# Mutating a nanobody against a hemerythrin-like protein

The target was a hemerythrin-like metal-binding protein from Candidatus Sulfopaludibacter sp. SbA4.

Target sequence: MITETEKHVIFPWRDAYSVGMPEIDNQHKGLIRLINELQSAMMEGNGKNVLAGIMDDLVRYTESHFAFEEAMMRKRGYSQLAAHSAEHKRLTGQVCELRDKFRGGKVTISMEVMKFLKDWLADHILNRDQAYAKELNGR

Starting nanobody, numbered sequentially along the chain: EVQLVESGGGLVQAGGSLRLSCVASGITIGYTTRAWYRQPPGNERDWVATIKYDKITYADSVKGRFTVSRDNAKNTLYLQMNSLEPEDTATYYCWDYINEIWGQGTLVTVSS

Here is the predicted structure of the unmutated complex.
Amino acid sequence: MITETEKHVIFPWRDAYSVGMPEIDNQHKGLIRLINELQSAMMEGNGKNVLAGIMDDLVRYTESHFAFEEAMMRKRGYSQLAAHSAEHKRLTGQVCELRDKFRGGKVTISMEVMKFLKDWLADHILNRDQAYAKELNGR
Amino acid sequence: EVQLVESGGGLVQAGGSLRLSCVASGITIGYTTRAWYRQPPGNERDWVATIKYDKITYADSVKGRFTVSRDNAKNTLYLQMNSLEPEDTATYYCWDYINEIWGQGTLVTVSS
């Protein structure tokens, strides 16, 4: 049975994260679910291979999501696309580096890492993604 | 675009076996939560099995007869169904927790 119950998640969805675009909001929820699944796997004592697999999923989902956002921003003529894309490259680099350091045994998945991932995504959504939402939804 | 496509359904006699496949596109099937459900004719969808990382759980009605596995190289989730009974007749769906999406389903008919 798959439960949808939010018991003890580090990163619950908040209405403030919505950008008013259902497809984007669903992808943001997917990223949040991946971060929460990584925390759950860590708390359940899963080994390196499971945690690395979830990290790989997070990196792939991030790349796909950023590509989807950039295509939407390009199609709709978002005025700050270049700056937003540069931010996406920086954020992708951060999560890729974390995954690589974890696979190389240089970091462990800890509550500090989980807080970093939460802030990494939430700050981008609340600052950069809201900017395109204000411009594009106001049209 | 993330899609799930089930296959492998068909007509089989009671006591027989079938192997269902769920192929994902637009996302890599990895270690995150996936599930099998089934919908008997005229009924609601019933949970069959869940795979979460390397942990697999089954509904009591299928335990010991059905086995879930995955092949990440093929981006595919499997449901091996053995000792099939007429009450196993249903459309079988796979489900992805991360994207909250369903496949189109594959029909399994078990004749007596």
């Amino acid at each position: 049975m798959i439960t949808e119950t939010e018991k003890h998640v580090i990163f619950p969805w908040r209405d403030a994260y919505s950008v008013g675009m259902p497809e984007i909001d669903n992808q943001h929820k997917g990223l949040i679910r991946l971060i929460n699944e990584l925390q759950s796997a860590m708390m359940e004592g899963n080994g390196k291979n499971v945690l690395a697999g979830i990290m790989d999923d997070l990196v792939r989902y991030t790349e796909s999501h950023f590509a989807f956002e950039e295509a939407m921003m390009r199609k709709r003529g978002y005025s700050q696309l270049a700056a937003h894309s540069a931010e996406h490259k920086r954020l992708t680099g951060q999560v890729c580096e974390l995954r690589d350091k974890f696979r190389g045994g240089k970091v462990t998945i800890s509550m500090e890492v989980m807080k970093f991932l939460k802030d990494w995504l939430a700050d981008h959504i609340l600052n950069r993604d809201q900017a395109y939402a204000k411009e594009l939804n106001g049209r | 675009e993330v899609q799930l496509v089930e296959s492998g359904g068909g007509l089989v006699q009671a006591g027989g076996s079938l192997r269902l496949s769920c192929v994902a596109s637009g996302i890599t099937i990895g270690y995150t939560t996936r599930a099998w459900y089934r919908q008997p004719p005229g009924n609601e969808r019933d949970w069959v099995a869940t795979i979460k990382y390397d942990k697999i759980t089954y509904a009591d009605s299928v335990k010991g007869r059905f086995t879930v596995s995955r092949d990440n190289a093929k981006n595919t989730l499997y449901l091996q169904m053995n000792s099939l009974e007429p009450e196993d007749t249903a459309t079988y769906y796979c489900w992805d927790y991360i994207n909250e999406i369903w496949g189109q389903g594959t029909l399994v008919t078990v004749s007596s």

All structures and changes in binding described here were predicted by computation, not measured.

## G30E

Binder G30, in CDR1, only grazed target D57. The variant bearing G30E was predicted to perform about like its parent, the starting design, and was not kept. The glutamate formed a salt bridge with target R60 and a backbone hydrogen bond to D57. Losses elsewhere may have offset these gains, including the backbone hydrogen bond from binder T33 to target E37.

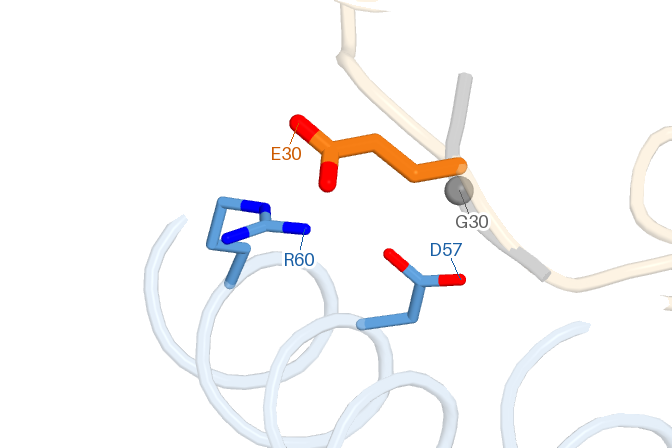
G30E beside target D57 and R60, with the old side chain in gray, the new one in orange and target residues in blue. Throughout, dashed lines are the polar contacts of just the one model drawn; the description keeps to bonds found in a majority of the models.

## A35Y

Binder A35, in CDR1, had no steady contact with the target. With A35Y, the predicted hold on the target loosened. The tyrosine found no partner either, while binder T33 lost its backbone hydrogen bond to target E37 and binder Y53 its bond to the backbone of target A41. The bulky ring probably disturbed its neighbors.

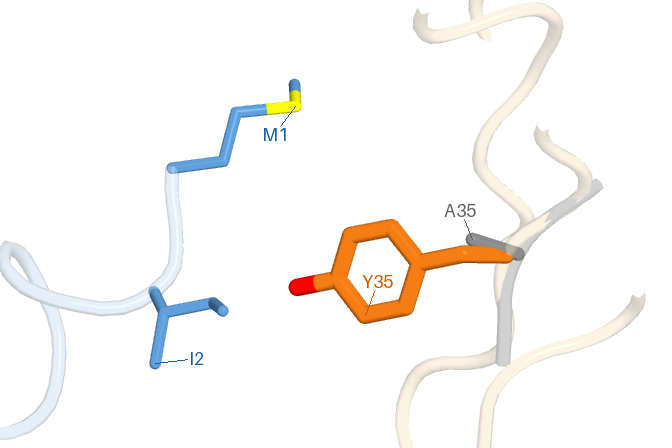
A35Y with target M1 and I2.

## N99Y

In CDR3, binder N99 formed a hydrogen bond with target Y61. Under N99Y, predicted binding was worse. The new ring rested against Y61 without that bond, and binder T33 and Y53 each lost a contact. A rigid aromatic group may have been hard to accommodate without shifting the other loops.

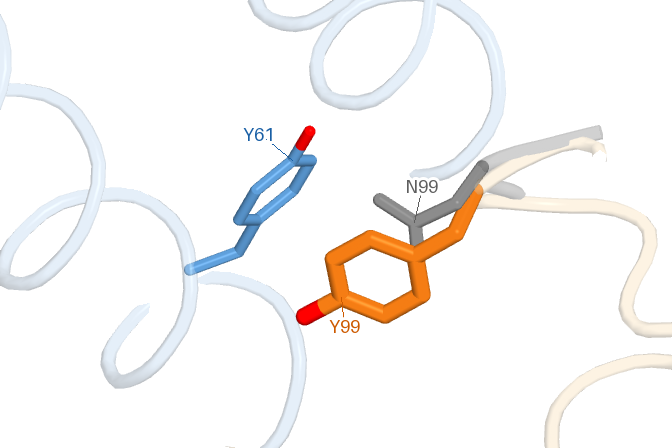
N99Y beside target Y61.

## Y53M

Binder Y53, in CDR2, lay against target E37, A41, N46, V50 and I54 and hydrogen-bonded to the backbone of E37 and A41. The binder bearing Y53M underperformed the parent in the prediction. Methionine kept most of the packing but lost N46 and the hydrogen bonds, although binder K52 gained a bond to target S40. A flexible chain probably filled this largely nonpolar site less well than a flat ring.

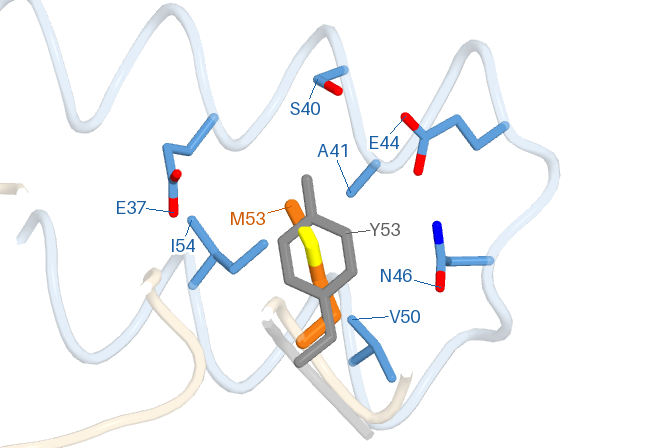
Y53M among target E37, S40, A41, E44, N46, V50 and I54.

## Y97W

Binder Y97, in CDR3, leaned on target R33 and E37. With Y97W, the modelled grip weakened. Tryptophan retained R33 and reached target I2 but gave up E37, suggesting that the larger ring sat less well between the charged side chains.

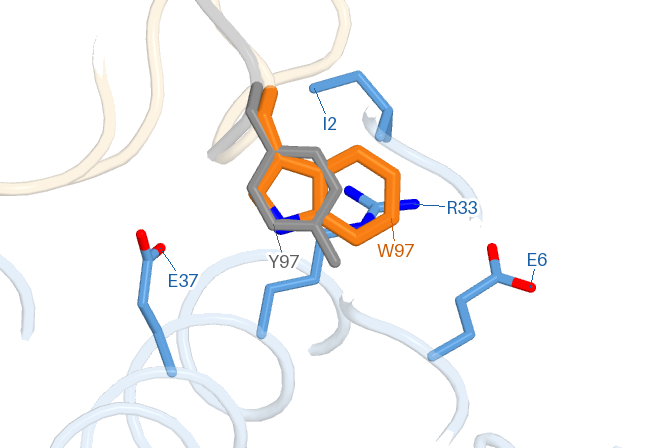
Y97W with target I2, E6, R33 and E37.

## Y53F/D54Y/T57K

This variant combined mutations in CDR2. Binder Y53 occupied the site around target A41, V50 and I54, binder D54 brushed target N46 and V50, and binder T57 had no steady contact. Under Y53F/D54Y/T57K, predicted binding was better, and the variant became the parent.

F53 lacked the tyrosine's hydrogen bonds and its contact with target E37, but kept the remaining packing and added S40. Y54 settled against target V50, while K57 found no steady partner. Elsewhere, binder K52 gained a hydrogen bond to target S40, and binder Y31 lost its backbone bond to target D57. Covering V50 with a ring instead of a carboxylate plausibly helped, but no mutation was tested alone to establish its share.

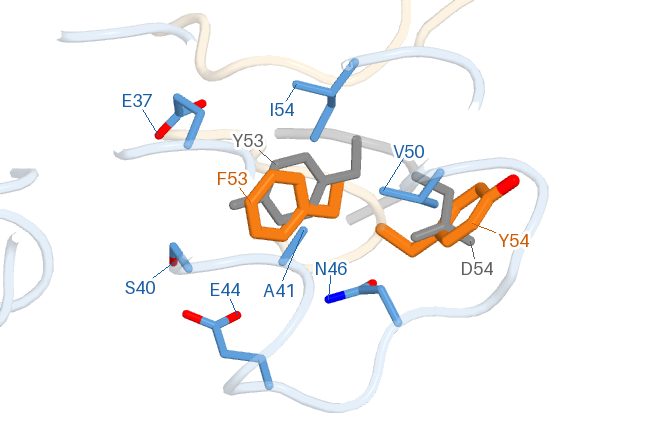
Y53F and D54Y with target E37, S40, A41, E44, N46, V50 and I54.

## T32I

Binder T32, in CDR1, sat against target E37. The variant bearing T32I was predicted to fall far short of the parent. Isoleucine left E37 and touched target L34 and I54 instead. Although these were nonpolar partners, the spot beside the glutamate apparently suited a smaller, polar side chain.

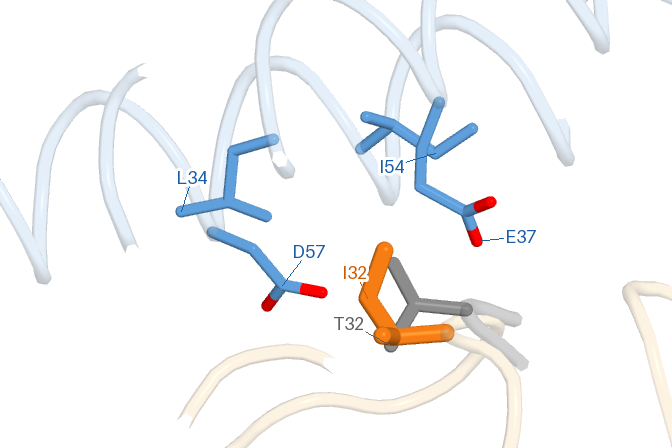
T32I with target L34, E37, I54 and D57.

## I98Q

In CDR3, binder I98 nestled among target G30, R33, L34 and Y61, and its backbone hydrogen-bonded to R33. With I98Q, the predicted hold loosened greatly. The variant could not be placed reliably on the target, so its contacts were unknown. A polar amide was probably a poor substitute for a hydrocarbon in this hydrophobic hollow.

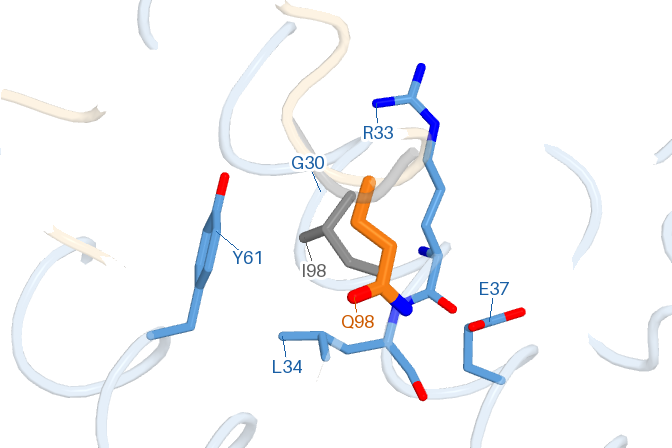
I98Q overlaid on the parent's pose, with target G30, R33, L34, E37 and Y61.

## E100S

Binder E100, also in CDR3, lay along target R33 and formed a salt bridge with it. Under E100S, computed binding was worse. The short, neutral serine hardly reached R33, and losing the charge pair was the likely cost.

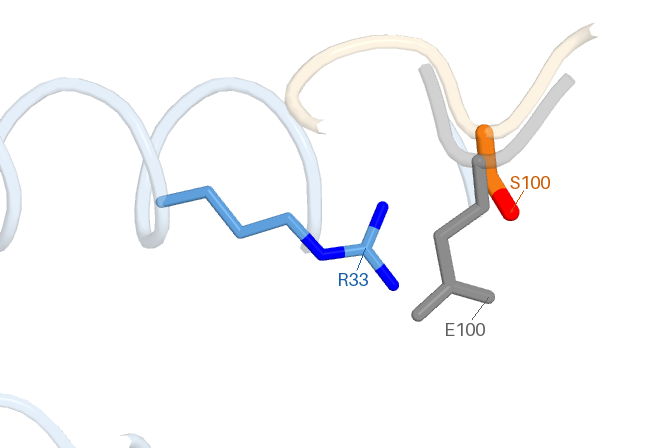
E100S beside target R33.

## Y31L

Binder Y31, in CDR1, covered target V50 and G53. The binder bearing Y31L was predicted to underperform the parent. Leucine kept V50 and made a backbone hydrogen bond to target D57, but no longer touched G53. Binder F53 also lost target S40 and N46, and binder W95 lost target I2. A broad ring may have been better at covering the flat helix surface that a glycine leaves exposed.

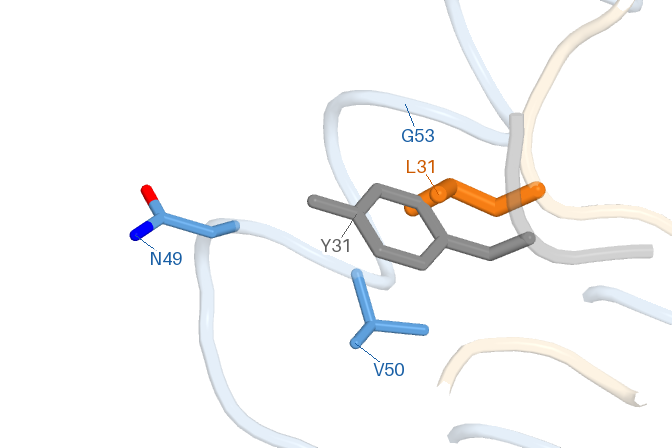
Y31L with target N49, V50 and G53.

## K55R

Binder K55, in CDR2, formed a salt bridge with target E44. With K55R, the modelled hold became far looser, and the nanobody adopted a different pose. There the arginine paired with target E37 and D57 and lay against G53, I54 and D57. These contacts belonged to another arrangement and did not explain why the original was lost. Conserving the charge was evidently not enough.

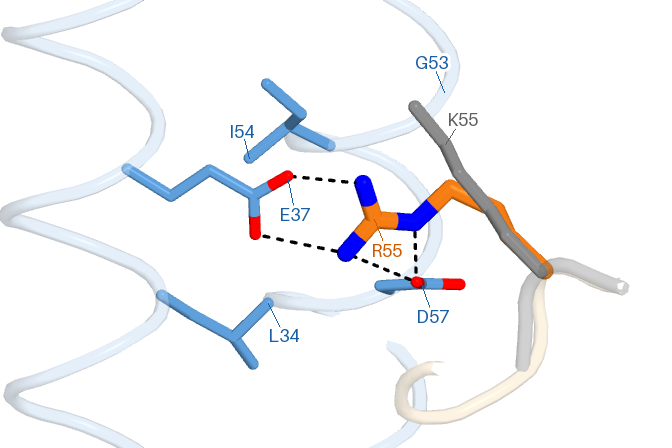
K55R with target L34, E37, G53, I54 and D57, with the parent overlaid on the new pose.

## F53Y/I56T/I98V

Binder F53 contacted target S40, A41, N46, V50 and I54, binder I56 in CDR2 had no steady partner, and binder I98 filled the hollow beside target L34. Under F53Y/I56T/I98V, predicted binding was far worse.

Y53 regained a hydrogen bond to the backbone of target A41 but lost S40, and T56 made no steady contact. V98 kept its backbone bond to target R33 but no longer packed against that residue. Binder Y31 recovered its backbone bond to target D57. Thinner packing at positions 53 and 98 may have outweighed the added bonds, though the mutations' effects could not be separated.

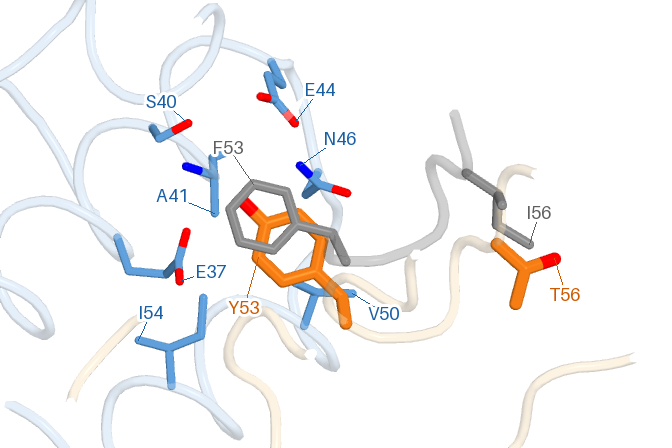
F53Y and I56T with target E37, S40, A41, E44, N46, V50 and I54.

## T33Y

Binder T33, in CDR1, touched target I2 and hydrogen-bonded to target E37 through both backbone and side chain. The variant bearing T33Y fared far worse than the parent in the prediction. No trustworthy pose emerged. Tyrosine also carries a hydroxyl, but at the end of a large ring that probably could neither fit the space nor reproduce the short link to E37.

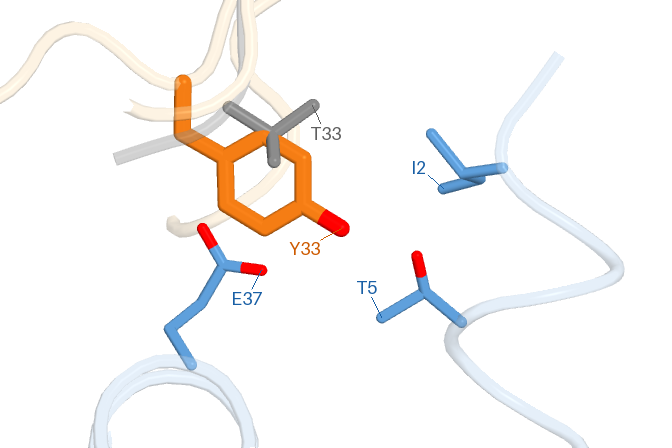
T33Y overlaid on the parent's pose, with target I2, T5 and E37.

## I56R

Binder I56, in CDR2, made no steady contact with the target. With I56R, the predicted hold tightened, and this variant became the parent. The arginine had no steady partner either, and binder Y97 lost a contact with target I2, so the contacts did not explain the gain. A long-range attraction to the target's acidic residues was one possibility.

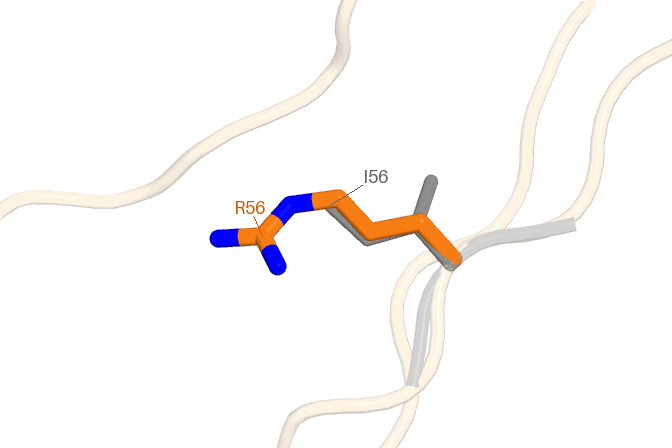
I56R, with no target residue close enough to be drawn.

## T28I

Binder T28, in CDR1, lay just within reach of target D57. Under T28I, predicted binding was worse. Isoleucine only skimmed target D57 and R60. Binder I27 gained contacts with target Y61 and S64 and binder G30 a backbone hydrogen bond to D57, while binder K52 lost target T5. These shifts offered no clear explanation, though a nonpolar group may have been ill suited to such charged surroundings.

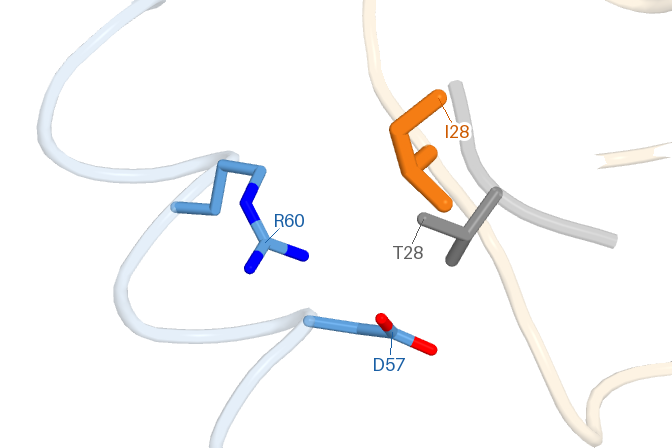
T28I near target D57 and R60.

## N99R

Binder N99 still made its hydrogen bond to target Y61. The variant bearing N99R was predicted to outperform the parent and replaced it. Arginine lay against Y61 without the hydrogen bond, and binder K52 lost its contact with target T5. Since N99Y had also traded the bond for packing, the difference probably lay in the side chain itself: arginine is flexible and can set a positive charge against an aromatic ring.

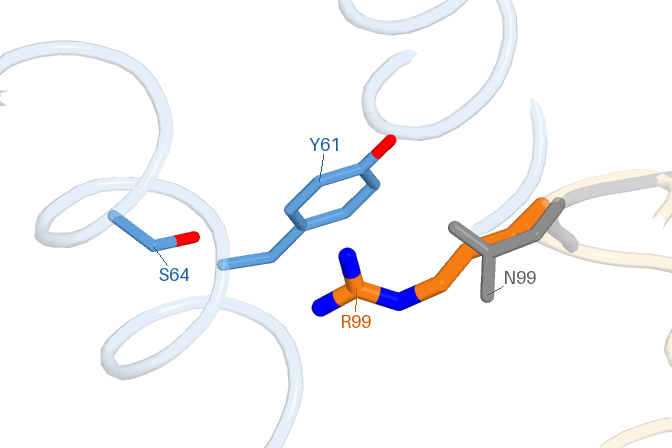
N99R with target Y61 and S64.

## Y97A

In this parent, binder Y97 rested on target R33 and E37 and hydrogen-bonded to target E6. With Y97A, the computed hold loosened sharply. The variant could not be positioned with confidence. Alanine offered neither ring nor hydroxyl, and together with Y97W the result suggested that tyrosine's particular size and shape mattered.

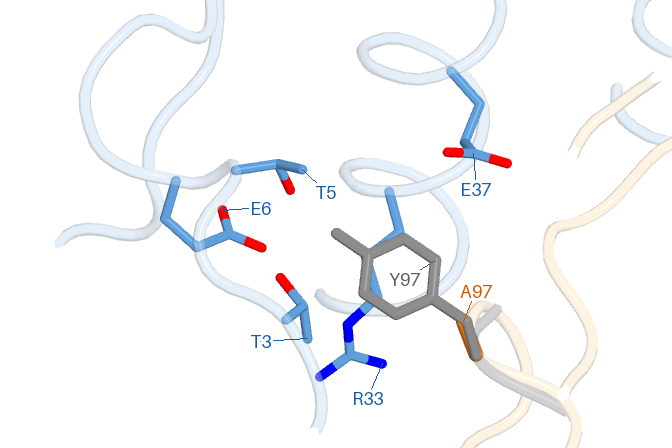
Y97A overlaid on the parent's pose, with target T3, T5, E6, R33 and E37.

## The final design

The best design carried Y53F/D54Y/I56R/T57K/N99R. It was predicted to bind far better than the starting nanobody, with a confidently modelled interface.

Final sequence: EVQLVESGGGLVQAGGSLRLSCVASGITIGYTTRAWYRQPPGNERDWVATIKFYKRKYADSVKGRFTVSRDNAKNTLYLQMNSLEPEDTATYYCWDYIREIWGQGTLVTVSS

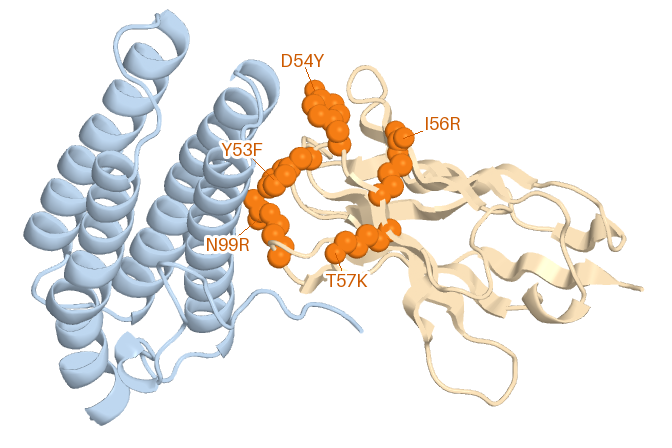
The final complex, with the target in pale blue, the binder in pale orange and the side chains that differ from the start as orange spheres.

## What the target wants from a binder

The predictions favored aromatic cover for the target surface around A41, V50 and I54, supplied by binder Y31, F53 and Y54, although the last two were gained only as part of a combination. In CDR3, they favored isoleucine at 98 for the hollow between target G30, R33, L34 and Y61, tyrosine at 97 across target R33 and E37, and arginine at 99 against target Y61.

The target's charged residues called for closely fitted polar partners. Small threonines at binder 32 and 33 suited target E37, binder E100 paired with target R33, and lysine at binder 55 paired with target E44. In the final model, binder K52 also bridged to target E37, and binder W47 and W95 touched target M1 and I2, but these positions were not varied. Arginine at binder 56 was favored without any steady contact.

The predictions argued against added bulk at binder 32, 33 and 35, aliphatic replacements for the rings at 31 and 53, a polar residue at 98, and either a larger or a much smaller residue at 97. They also disfavored isoleucine at 28, tyrosine at 99, serine at 100 and even the conservative arginine at 55. Extra salt bridges or hydrogen bonds did not by themselves improve predicted binding, and preserving the fit around target R33, E37 and V50 appeared to matter more.